# Heavy and light chain mutations against a bacterial receiver domain

The target is a cyclic-phosphate processing receiver domain-containing protein from bacteria, possibly one domain of a longer chain. Receiver domains are best known as phosphorylation-controlled switches in bacterial signalling. Everything below, structures and outcomes alike, is computed; nothing has been measured.

Target sequence: MKIFLDDERVPPKDWTLVRWPNEAIELLKTEKVSIISLDHDLGNDEKGTGYDVILWIEEAVATTNYDPPQILVHSANTSARQKMQAGILNINRLLKLRA

The site has three characters. Target residues D7, E8, D39, D41 and D45 make an acidic patch, with R9 as a positive neighbour. F4, P11, P12 and W15 offer a greasy surface. The stretch from H74 to Q85 is mostly polar and includes R81.

The binder is an antibody Fv, numbered sequentially along each chain.

Starting heavy and light chains: VH: QVQLQESGPGLVKPSETLSLTCTVSGGSISSSSYDWGWIRQPPGKGLEWIGSINHGGSTLYNPSLKSRVTISVDTSKNQFSLKMNSMTAADTAVYYCARLALEYRGGRRGKGINYFDYWGQGTLVTVSS VL: QSALTQPPSVSGAPGQRVAISCTGSSANIGFGMPVHWYQQLPRTAPKLLIYGSNKRPSGVPDRFSGSQSGTSASLVITGLQPEDEADYFCQSEDVKINGDVFGTGTKVTVL

The two are predicted to dock like this:
Amino acid sequence: MKIFLDDERVPPKDWTLVRWPNEAIELLKTEKVSIISLDHDLGNDEKGTGYDVILWIEEAVATTNYDPPQILVHSANTSARQKMQAGILNINRLLKLRA
Amino acid sequence: QVQLQESGPGLVKPSETLSLTCTVSGGSISSSSYDWGWIRQPPGKGLEWIGSINHGGSTLYNPSLKSRVTISVDTSKNQFSLKMNSMTAADTAVYYCARLALEYRGGRRGKGINYFDYWGQGTLVTVSS
Amino acid sequence: QSALTQPPSVSGAPGQRVAISCTGSSANIGFGMPVHWYQQLPRTAPKLLIYGSNKRPSGVPDRFSGSQSGTSASLVITGLQPEDEADYFCQSEDVKINGDVFGTGTKVTVL
Repeated sequence: MKIFLDDERVPPKDWTLVRWPNEAIELLKTEKVSIISLDHDLGNDEKGTGYDVILWIEEAVATTNYDPPQILVHSANTSARQKMQAGILNINRLLKLRA
Repeated sequence: QVQLQESGPGLVKPSETLSLTCTVSGGSISSSSYDWGWIRQPPGKGLEWIGSINHGGSTLYNPSLKSRVTISVDTSKNQFSLKMNSMTAADTAVYYCARLALEYRGGRRGKGINYFDYWGQGTLVTVSS
Repeated sequence: QSALTQPPSVSGAPGQRVAISCTGSSANIGFGMPVHWYQQLPRTAPKLLIYGSNKRPSGVPDRFSGSQSGTSASLVITGLQPEDEADYFCQSEDVKINGDVFGTGTKVTVL
């Protein structure tokens, strides 16, 4: 399953559109997601951002044997892209340490 | 009208650090509507994106160059800069600075598409002993 | 490093139609990322020609048009003029590198 987290864009062909971080996280818990692409700004700060998904994955990898999907970022927000990319690198570091 | 101008040395010795500055005029580098980028073109070849920076100093880098590139911004001088370490003959190129414009989708900043709407004239950097 | 693939050259007589392909991957054009085009006249900097896959900035003649489908994009020049002799580059965003990628470039020759 391929997941596209966004509030405005049309997803790529054969990708499943997801609107909010909690919805993405529920699908990630199934461990059937092979790849996820994250926007950051989703239009309502009280419902979170794409960065919340990265934080959830980081926690799952740090505290369990969770096997994360490939993680991509498609936000045009440069500050968010830099922050999210750093989070992805830290997830990869945690995976290496776990082995 | 916004104008960009590269400045820096045209000759760099192997293993040394390239340092270039882009001076922006006719517009403000402090604007949140634009990012600022460095692109290079080896003689007779295509364009390669080096990296980009926003007004607050957040950067993105081409992964193939990231280990040796630093881009910075100086809003008080309306300038942004490129440093590239460990230069080799393969780094001989024309170096361009350019403004990265965002086209908004749905009226939200950060939802747009990124294209380079204004370019500097370019500066040739030769890496030779 | 590789980016978007373009033919090295195309040619046409004045008044004719030429097309330049730009082929990417599922991480850029095939991911739905828009494609931009730049014209580089001899010994000059690139200049924006098409943005958002099919939009022309002010001052660009309507004989230039762009399109995008699947993993590819195309720039079309109708009514080819001698001043169109230049190098043309496509550009898109790539979600795997988290950055920008350019095409390999196409030289247009007017015969």

In the starting model, heavy K111 forms salt bridges with target D7 and D39, light F31 packs on F4, P12, W15 and S37, and light E93 pairs with R81. Heavy D35, N54, S58 and L60 cover T78, S79 and R81. This design is the first incumbent.

## Heavy S58G and L60G

With S to G at position 58 and L to G at position 60 of the heavy chain, affinity for the target will probably decrease, and the incumbent stays. Heavy S58 hydrogen-bonds to and packs on target S79, while L60 packs on T78 and R81. Glycine has no side chain to do either job, which may be the problem, but the mutant's interface is not modelled reliably enough to show new contacts.

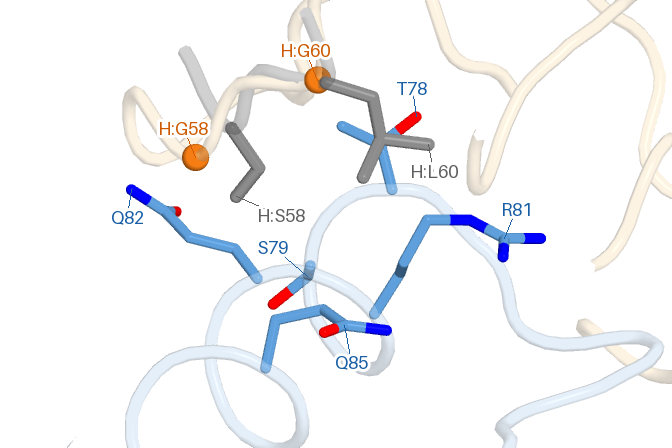
Close-up of heavy S58G and L60G near target T78, S79, R81, Q82 and Q85, with the old side chains gray, the new ones orange and the target blue. The close-ups each come from a single predicted structure, whose polar contacts are dashed; some don't hold up in repeat predictions, and the text doesn't count them.

## Heavy S58L and light E93D

Annotation for the binder: S to L at heavy position 58 with E to D at light position 93 is predicted to make it bind the target worse. The incumbent holds. Leucine cannot replace the hydrogen bond from S58 to target S79. Aspartate keeps the negative charge that E93 offers R81, but on a shorter side chain. Either change could hurt; the model gives no trustworthy placement to separate them.

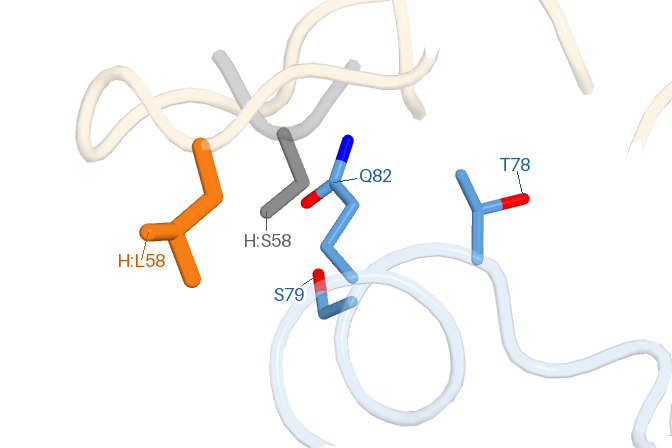
Close-up of heavy S58L with target T78, S79 and Q82.

## Heavy G110E and light F31D

Predicted binding after G to E at heavy position 110 and F to D at light position 31 is worse than that of the incumbent, which is kept. Light F31 sits on the greasy surface of F4, P12 and W15, where a charged aspartate is a poor substitute. Heavy G110 shares a backbone-to-backbone hydrogen bond with A76, and glutamate adds negative charge to a loop that faces acidic residues. Both are plausible causes, and the pair leaves them tangled.

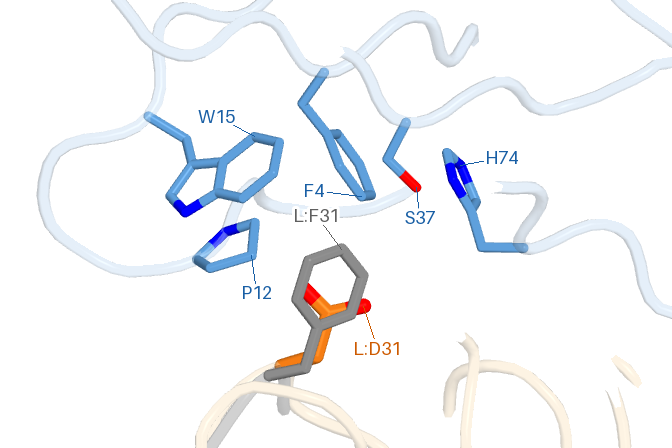
Close-up of light F31D, laid onto the earlier design's pose, with target F4, P12, W15, S37 and H74.

## Heavy R109N and G110V

The predicted outcome for R to N at position 109 and G to V at position 110 of the heavy chain, with the incumbent as the point of comparison, is a loss. Nothing is carried forward. R109 only grazes target D41, so little visible contact is at stake there, though asparagine does remove a positive charge near an acidic patch. The interface is too uncertain to say whether G110's bond to A76 survives.

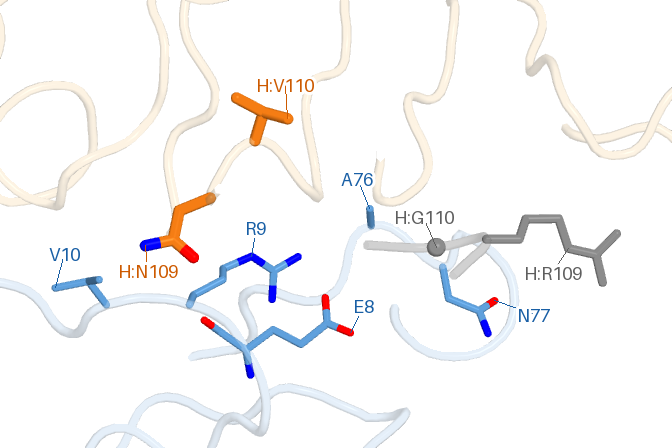
Close-up of heavy R109N and G110V, laid onto the earlier design's pose, with target E8, R9, V10, A76 and N77.

## Heavy L102Y and light E93Q

With L to Y at heavy position 102 and E to Q at light position 93, affinity for the target will probably increase, and this mutant becomes the incumbent. L102 has no lasting contact with the target, while Y102 packs on A76, as does neighbouring R109. On the light chain, the salt bridge from E93 to R81 gives way to a faint touch from Q93. The new aromatic contact may outweigh that loss, but the two mutations are not tested apart.

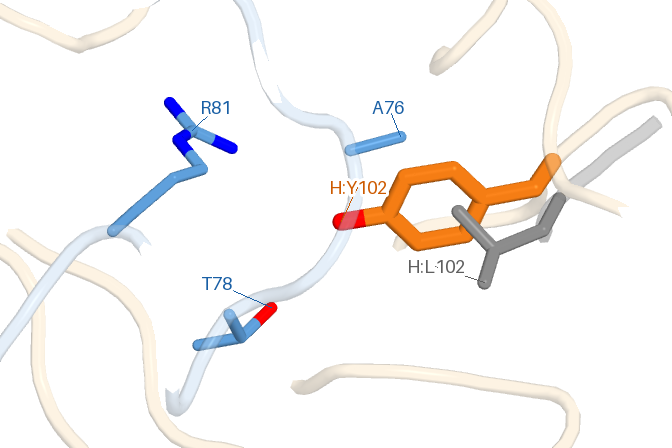
Close-up of heavy L102Y with target A76, T78 and R81.

## Light V95W and N98Y

Annotation for the binder: V to W at position 95 and N to Y at position 98 of the light chain are predicted to make it bind the target much worse. The incumbent stays. V95 packs on target H74, and N98 hydrogen-bonds to R81 and Q85. Both replacements are far bulkier, so crowding is a fair guess, though no dependable pose confirms it.

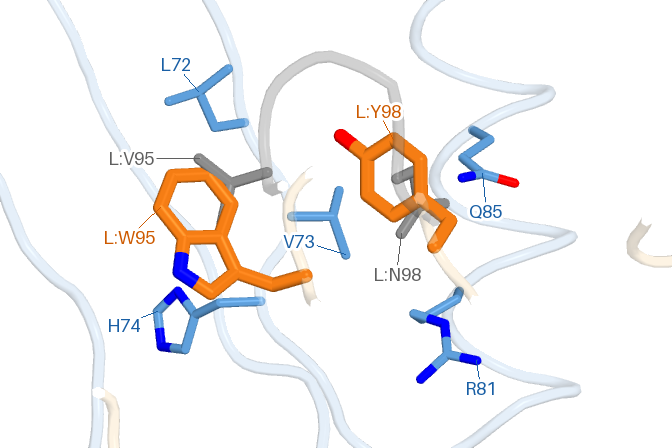
Close-up of light V95W and N98Y with target L72, V73, H74, R81 and Q85.

## Heavy S58Y, Y102P and G110S

Predicted binding after S to Y at position 58, Y to P at position 102 and G to S at position 110 of the heavy chain is on par with that of the incumbent, so the incumbent is kept. Y58 still packs on S79 and adds Q82, but the hydrogen bond to S79 goes. P102 loses the packing on A76, and S110 touches A76 as lightly as glycine did. D35 and L60 gain contacts with T78 and Q82, so gains and losses may simply offset.

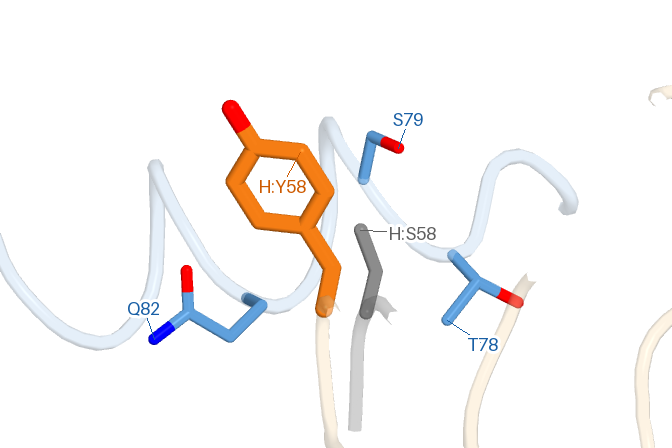
Close-up of heavy S58Y with target T78, S79 and Q82.

## Heavy G110K

The predicted outcome for G to K at heavy position 110, compared with the incumbent, is a gain, and the mutant takes over as incumbent. As a lone mutation, it earns the credit. K110 itself makes only light contact with R9 and A76, while nearby R109 gains a hydrogen bond to T78. Added positive charge may suit the acidic surroundings, although R9 is a like-charged neighbour and the contacts alone don't settle it.

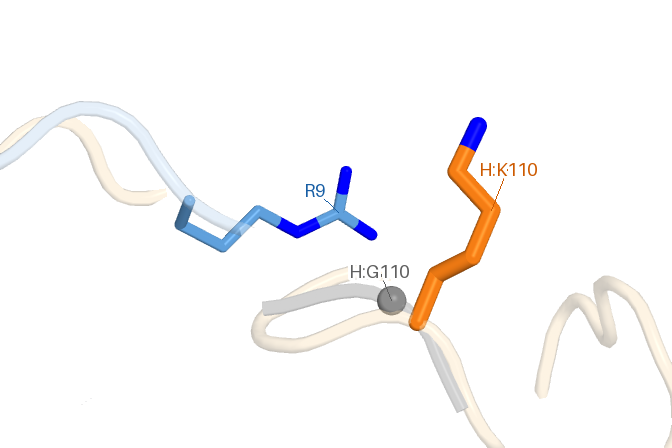
Close-up of heavy G110K with target R9.

## Light V95I and K96S

With V to I at position 95 and K to S at position 96 of the light chain, affinity for the target will probably decrease by a large margin. The incumbent remains. V95 packs on H74, whereas K96 only brushes Q70 and L72. Isoleucine is just slightly larger than valine and equally greasy, so chemistry alone doesn't predict such a big drop, and the uncertain pose offers no explanation.

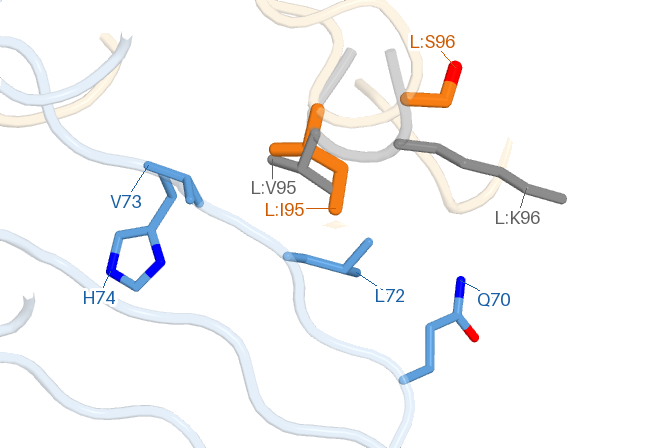
Close-up of light V95I and K96S with target Q70, L72, V73 and H74.

## Heavy R109F and light V95F

Annotation for the binder: R to F at heavy position 109 together with V to F at light position 95 is predicted to make it bind the target far worse, and the incumbent is retained. R109 packs on A76 and hydrogen-bonds to T78; phenylalanine cannot make that side-chain bond. At position 95, a large ring replaces the small valine beside H74. The shares of blame can't be divided, and the model is unsure of the resulting interface.

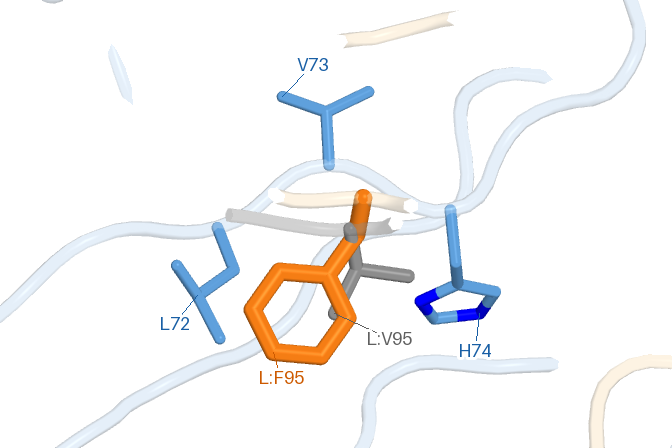
Close-up of light V95F with target L72, V73 and H74.

## Light G32I and K96S

Predicted binding after G to I at position 32 and K to S at position 96 of the light chain is better than that of the incumbent, and the pair is carried forward. G32 makes no steady contact, but I32 packs on R9 and P12. That extends the greasy contact beside F31, a likely benefit, even though F31 lets go of H74. S96 loses only the faint touches K96 had. K96S is therefore tolerable in this company, which casts more suspicion on V95I in the earlier pair.

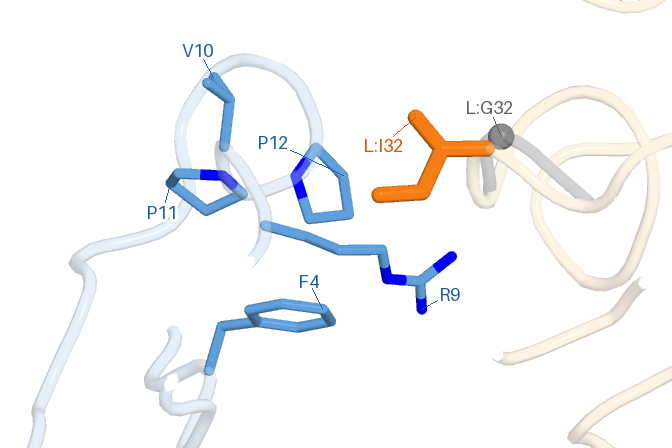
Close-up of light G32I with target F4, R9, V10, P11 and P12.

## Heavy N54D

The predicted outcome for N to D at heavy position 54, measured against the incumbent, is a loss, so the mutation is dropped. N54 packs on T78 and hydrogen-bonds to S79; D54 keeps the packing but not the bond. S58 also loses its bond to S79, and R109 its bond to the backbone of A76. A likely factor is the new negative charge, which finds no positive partner here.

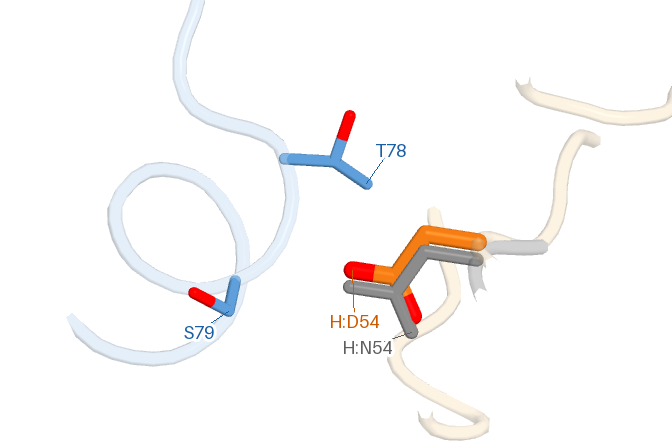
Close-up of heavy N54D with target T78 and S79.

## Heavy S58T

With S to T at heavy position 58, affinity for the target will probably decrease, and sharply. The incumbent stands. T58 still packs on T78 and S79 and even reaches Q82, but the hydrogen bond from S58 to S79 is gone, as is the one from neighbouring T59 to Q82. Threonine is polar like serine, only bulkier, and these modest changes don't fully explain so large a drop.

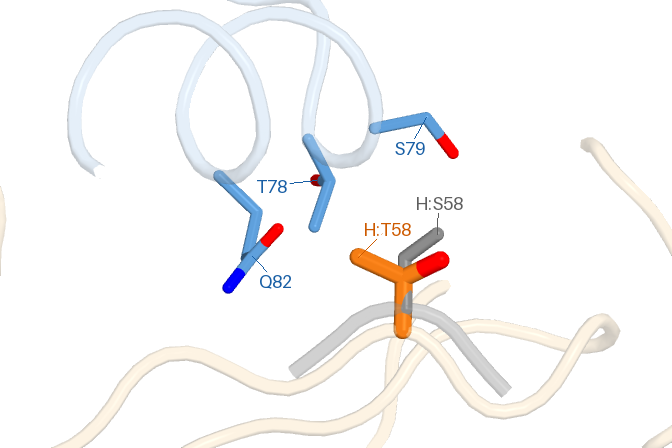
Close-up of heavy S58T with target T78, S79 and Q82.

## Light V95P

Annotation for the binder: V to P at light position 95 is predicted to make it bind the target much worse, leaving the incumbent in place. Here the position is tested alone. V95 packs firmly on H74, while P95 makes only glancing contact with L72, V73 and H74. Losing that small greasy contact is the probable reason.

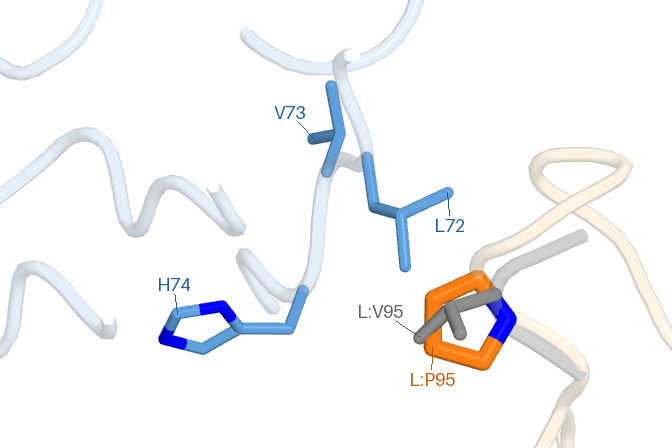
Close-up of light V95P with target L72, V73 and H74.

## Heavy N54D and G56S

Predicted binding after N to D at position 54 and G to S at position 56 of the heavy chain is far worse than that of the incumbent, which survives. This time D54 keeps both its packing on T78 and its hydrogen bond to S79, so a lost bond at 54 can't be the whole story. S56 adds just a light touch on S79. Elsewhere, R108 stops packing on D41 and K111 on H74. The unpaired negative charge at 54 remains a reasonable suspect.

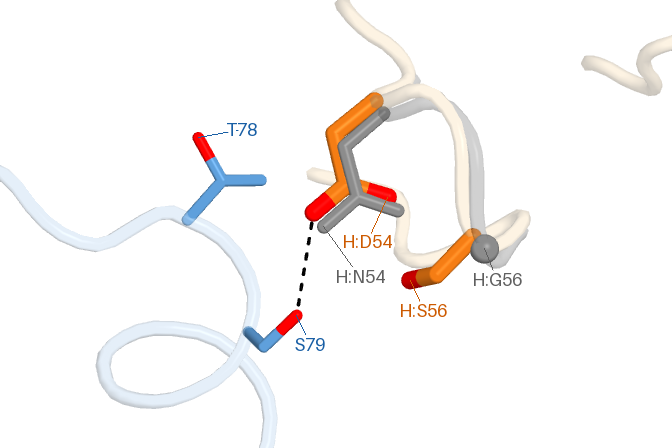
Close-up of heavy N54D and G56S with target T78 and S79.

## Heavy R109P and Y115F, light G99A

The predicted outcome for R to P at position 109 and Y to F at position 115 of the heavy chain, plus G to A at light position 99, is a gain over the incumbent, and the mutant replaces it. On paper this is surprising: R109 gives up its contacts with A76 and T78, and N54 and S58 lose their bonds to S79. In return, Y102 packs on A76 and N77 and hydrogen-bonds to the backbone of T78, which may compensate. F115 has no steady contact and A99 only grazes R81, as G99 did. No single mutation can claim the gain.

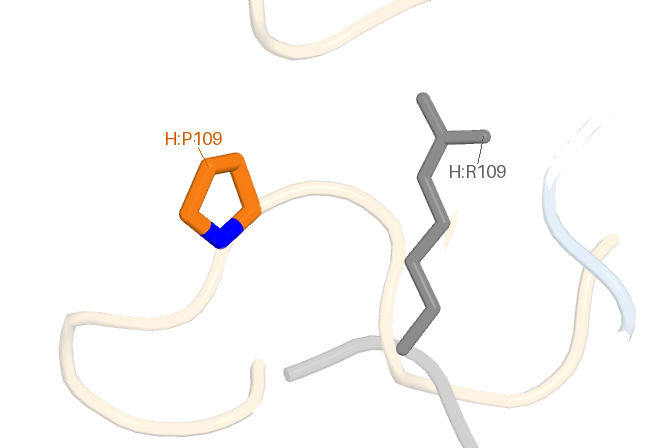
Close-up of heavy R109P, the old binder laid onto the new pose, with no target residue close enough to be drawn.

## Light N98G

With N to G at light position 98, affinity for the target will probably stay put, so the incumbent is kept. N98 hydrogen-bonds to R81, including its backbone, and to Q85; G98 merely skims both. Heavy Y102 and N114 also stop packing on A76. Losing this much contact without a predicted penalty is something the contacts don't explain.

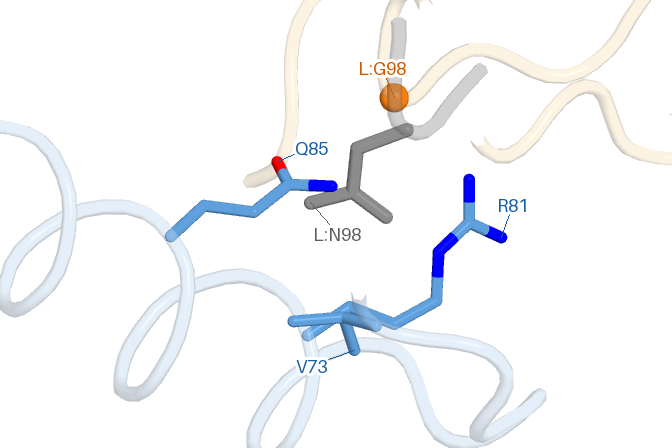
Close-up of light N98G with target V73, R81 and Q85.

## The overall best design

The best design is the mutant carrying heavy R109P and Y115F with light G99A, on top of heavy L102Y and G110K and light E93Q, G32I and K96S. It is predicted to bind far better than the starting design, through a confidently modelled interface.

Final heavy and light chains: VH: QVQLQESGPGLVKPSETLSLTCTVSGGSISSSSYDWGWIRQPPGKGLEWIGSINHGGSTLYNPSLKSRVTISVDTSKNQFSLKMNSMTAADTAVYYCARLAYEYRGGRPKKGINFFDYWGQGTLVTVSS VL: QSALTQPPSVSGAPGQRVAISCTGSSANIGFIMPVHWYQQLPRTAPKLLIYGSNKRPSGVPDRFSGSQSGTSASLVITGLQPEDEADYFCQSQDVSINADVFGTGTKVTVL

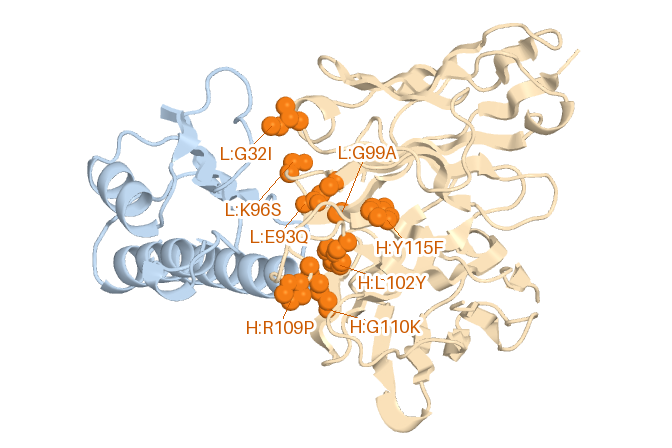
The whole final complex, with the target pale blue, the binder pale orange and the side chains that differ from the start shown as orange spheres.

## What this target wants from a binder

The acidic patch calls for positive side chains. In the final model, heavy K111 bridges D7 and D39, R108 bridges D41 and D45, and R105 bridges E8. None of the three is mutated here, so their importance is inferred from contacts. At heavy 110, the predictions favor lysine, the one change there tested alone; glutamate and valine appear only in losing pairs.

The greasy surface wants greasy side chains: light F31 on F4, P12 and W15, and I32 on P11 and P12. Aspartate at 31 and isoleucine at 32 were each tested with a partner, so this is well supported by chemistry but not proven by isolation.

Next to H74, the predictions favor keeping light V95. Tryptophan, isoleucine, phenylalanine and proline all come with large predicted losses, and proline does so alone.

Along T78 and S79, they favor a small serine at heavy 58, where threonine alone costs a lot, and a neutral asparagine rather than aspartate at heavy 54. Tyrosine at heavy 102 looks useful against A76 and N77, though it arrived with light E93Q. Proline at heavy 109 is equally unresolved, having arrived in a group.

Around R81, light D100 supplies a salt bridge and Q93 packs. Light 98 seems forgiving, since glycine matches asparagine there. The general caution is that a hydrogen bond in a model is not automatically worth protecting: some disappear here at no predicted cost, while small changes at a tight position can be expensive.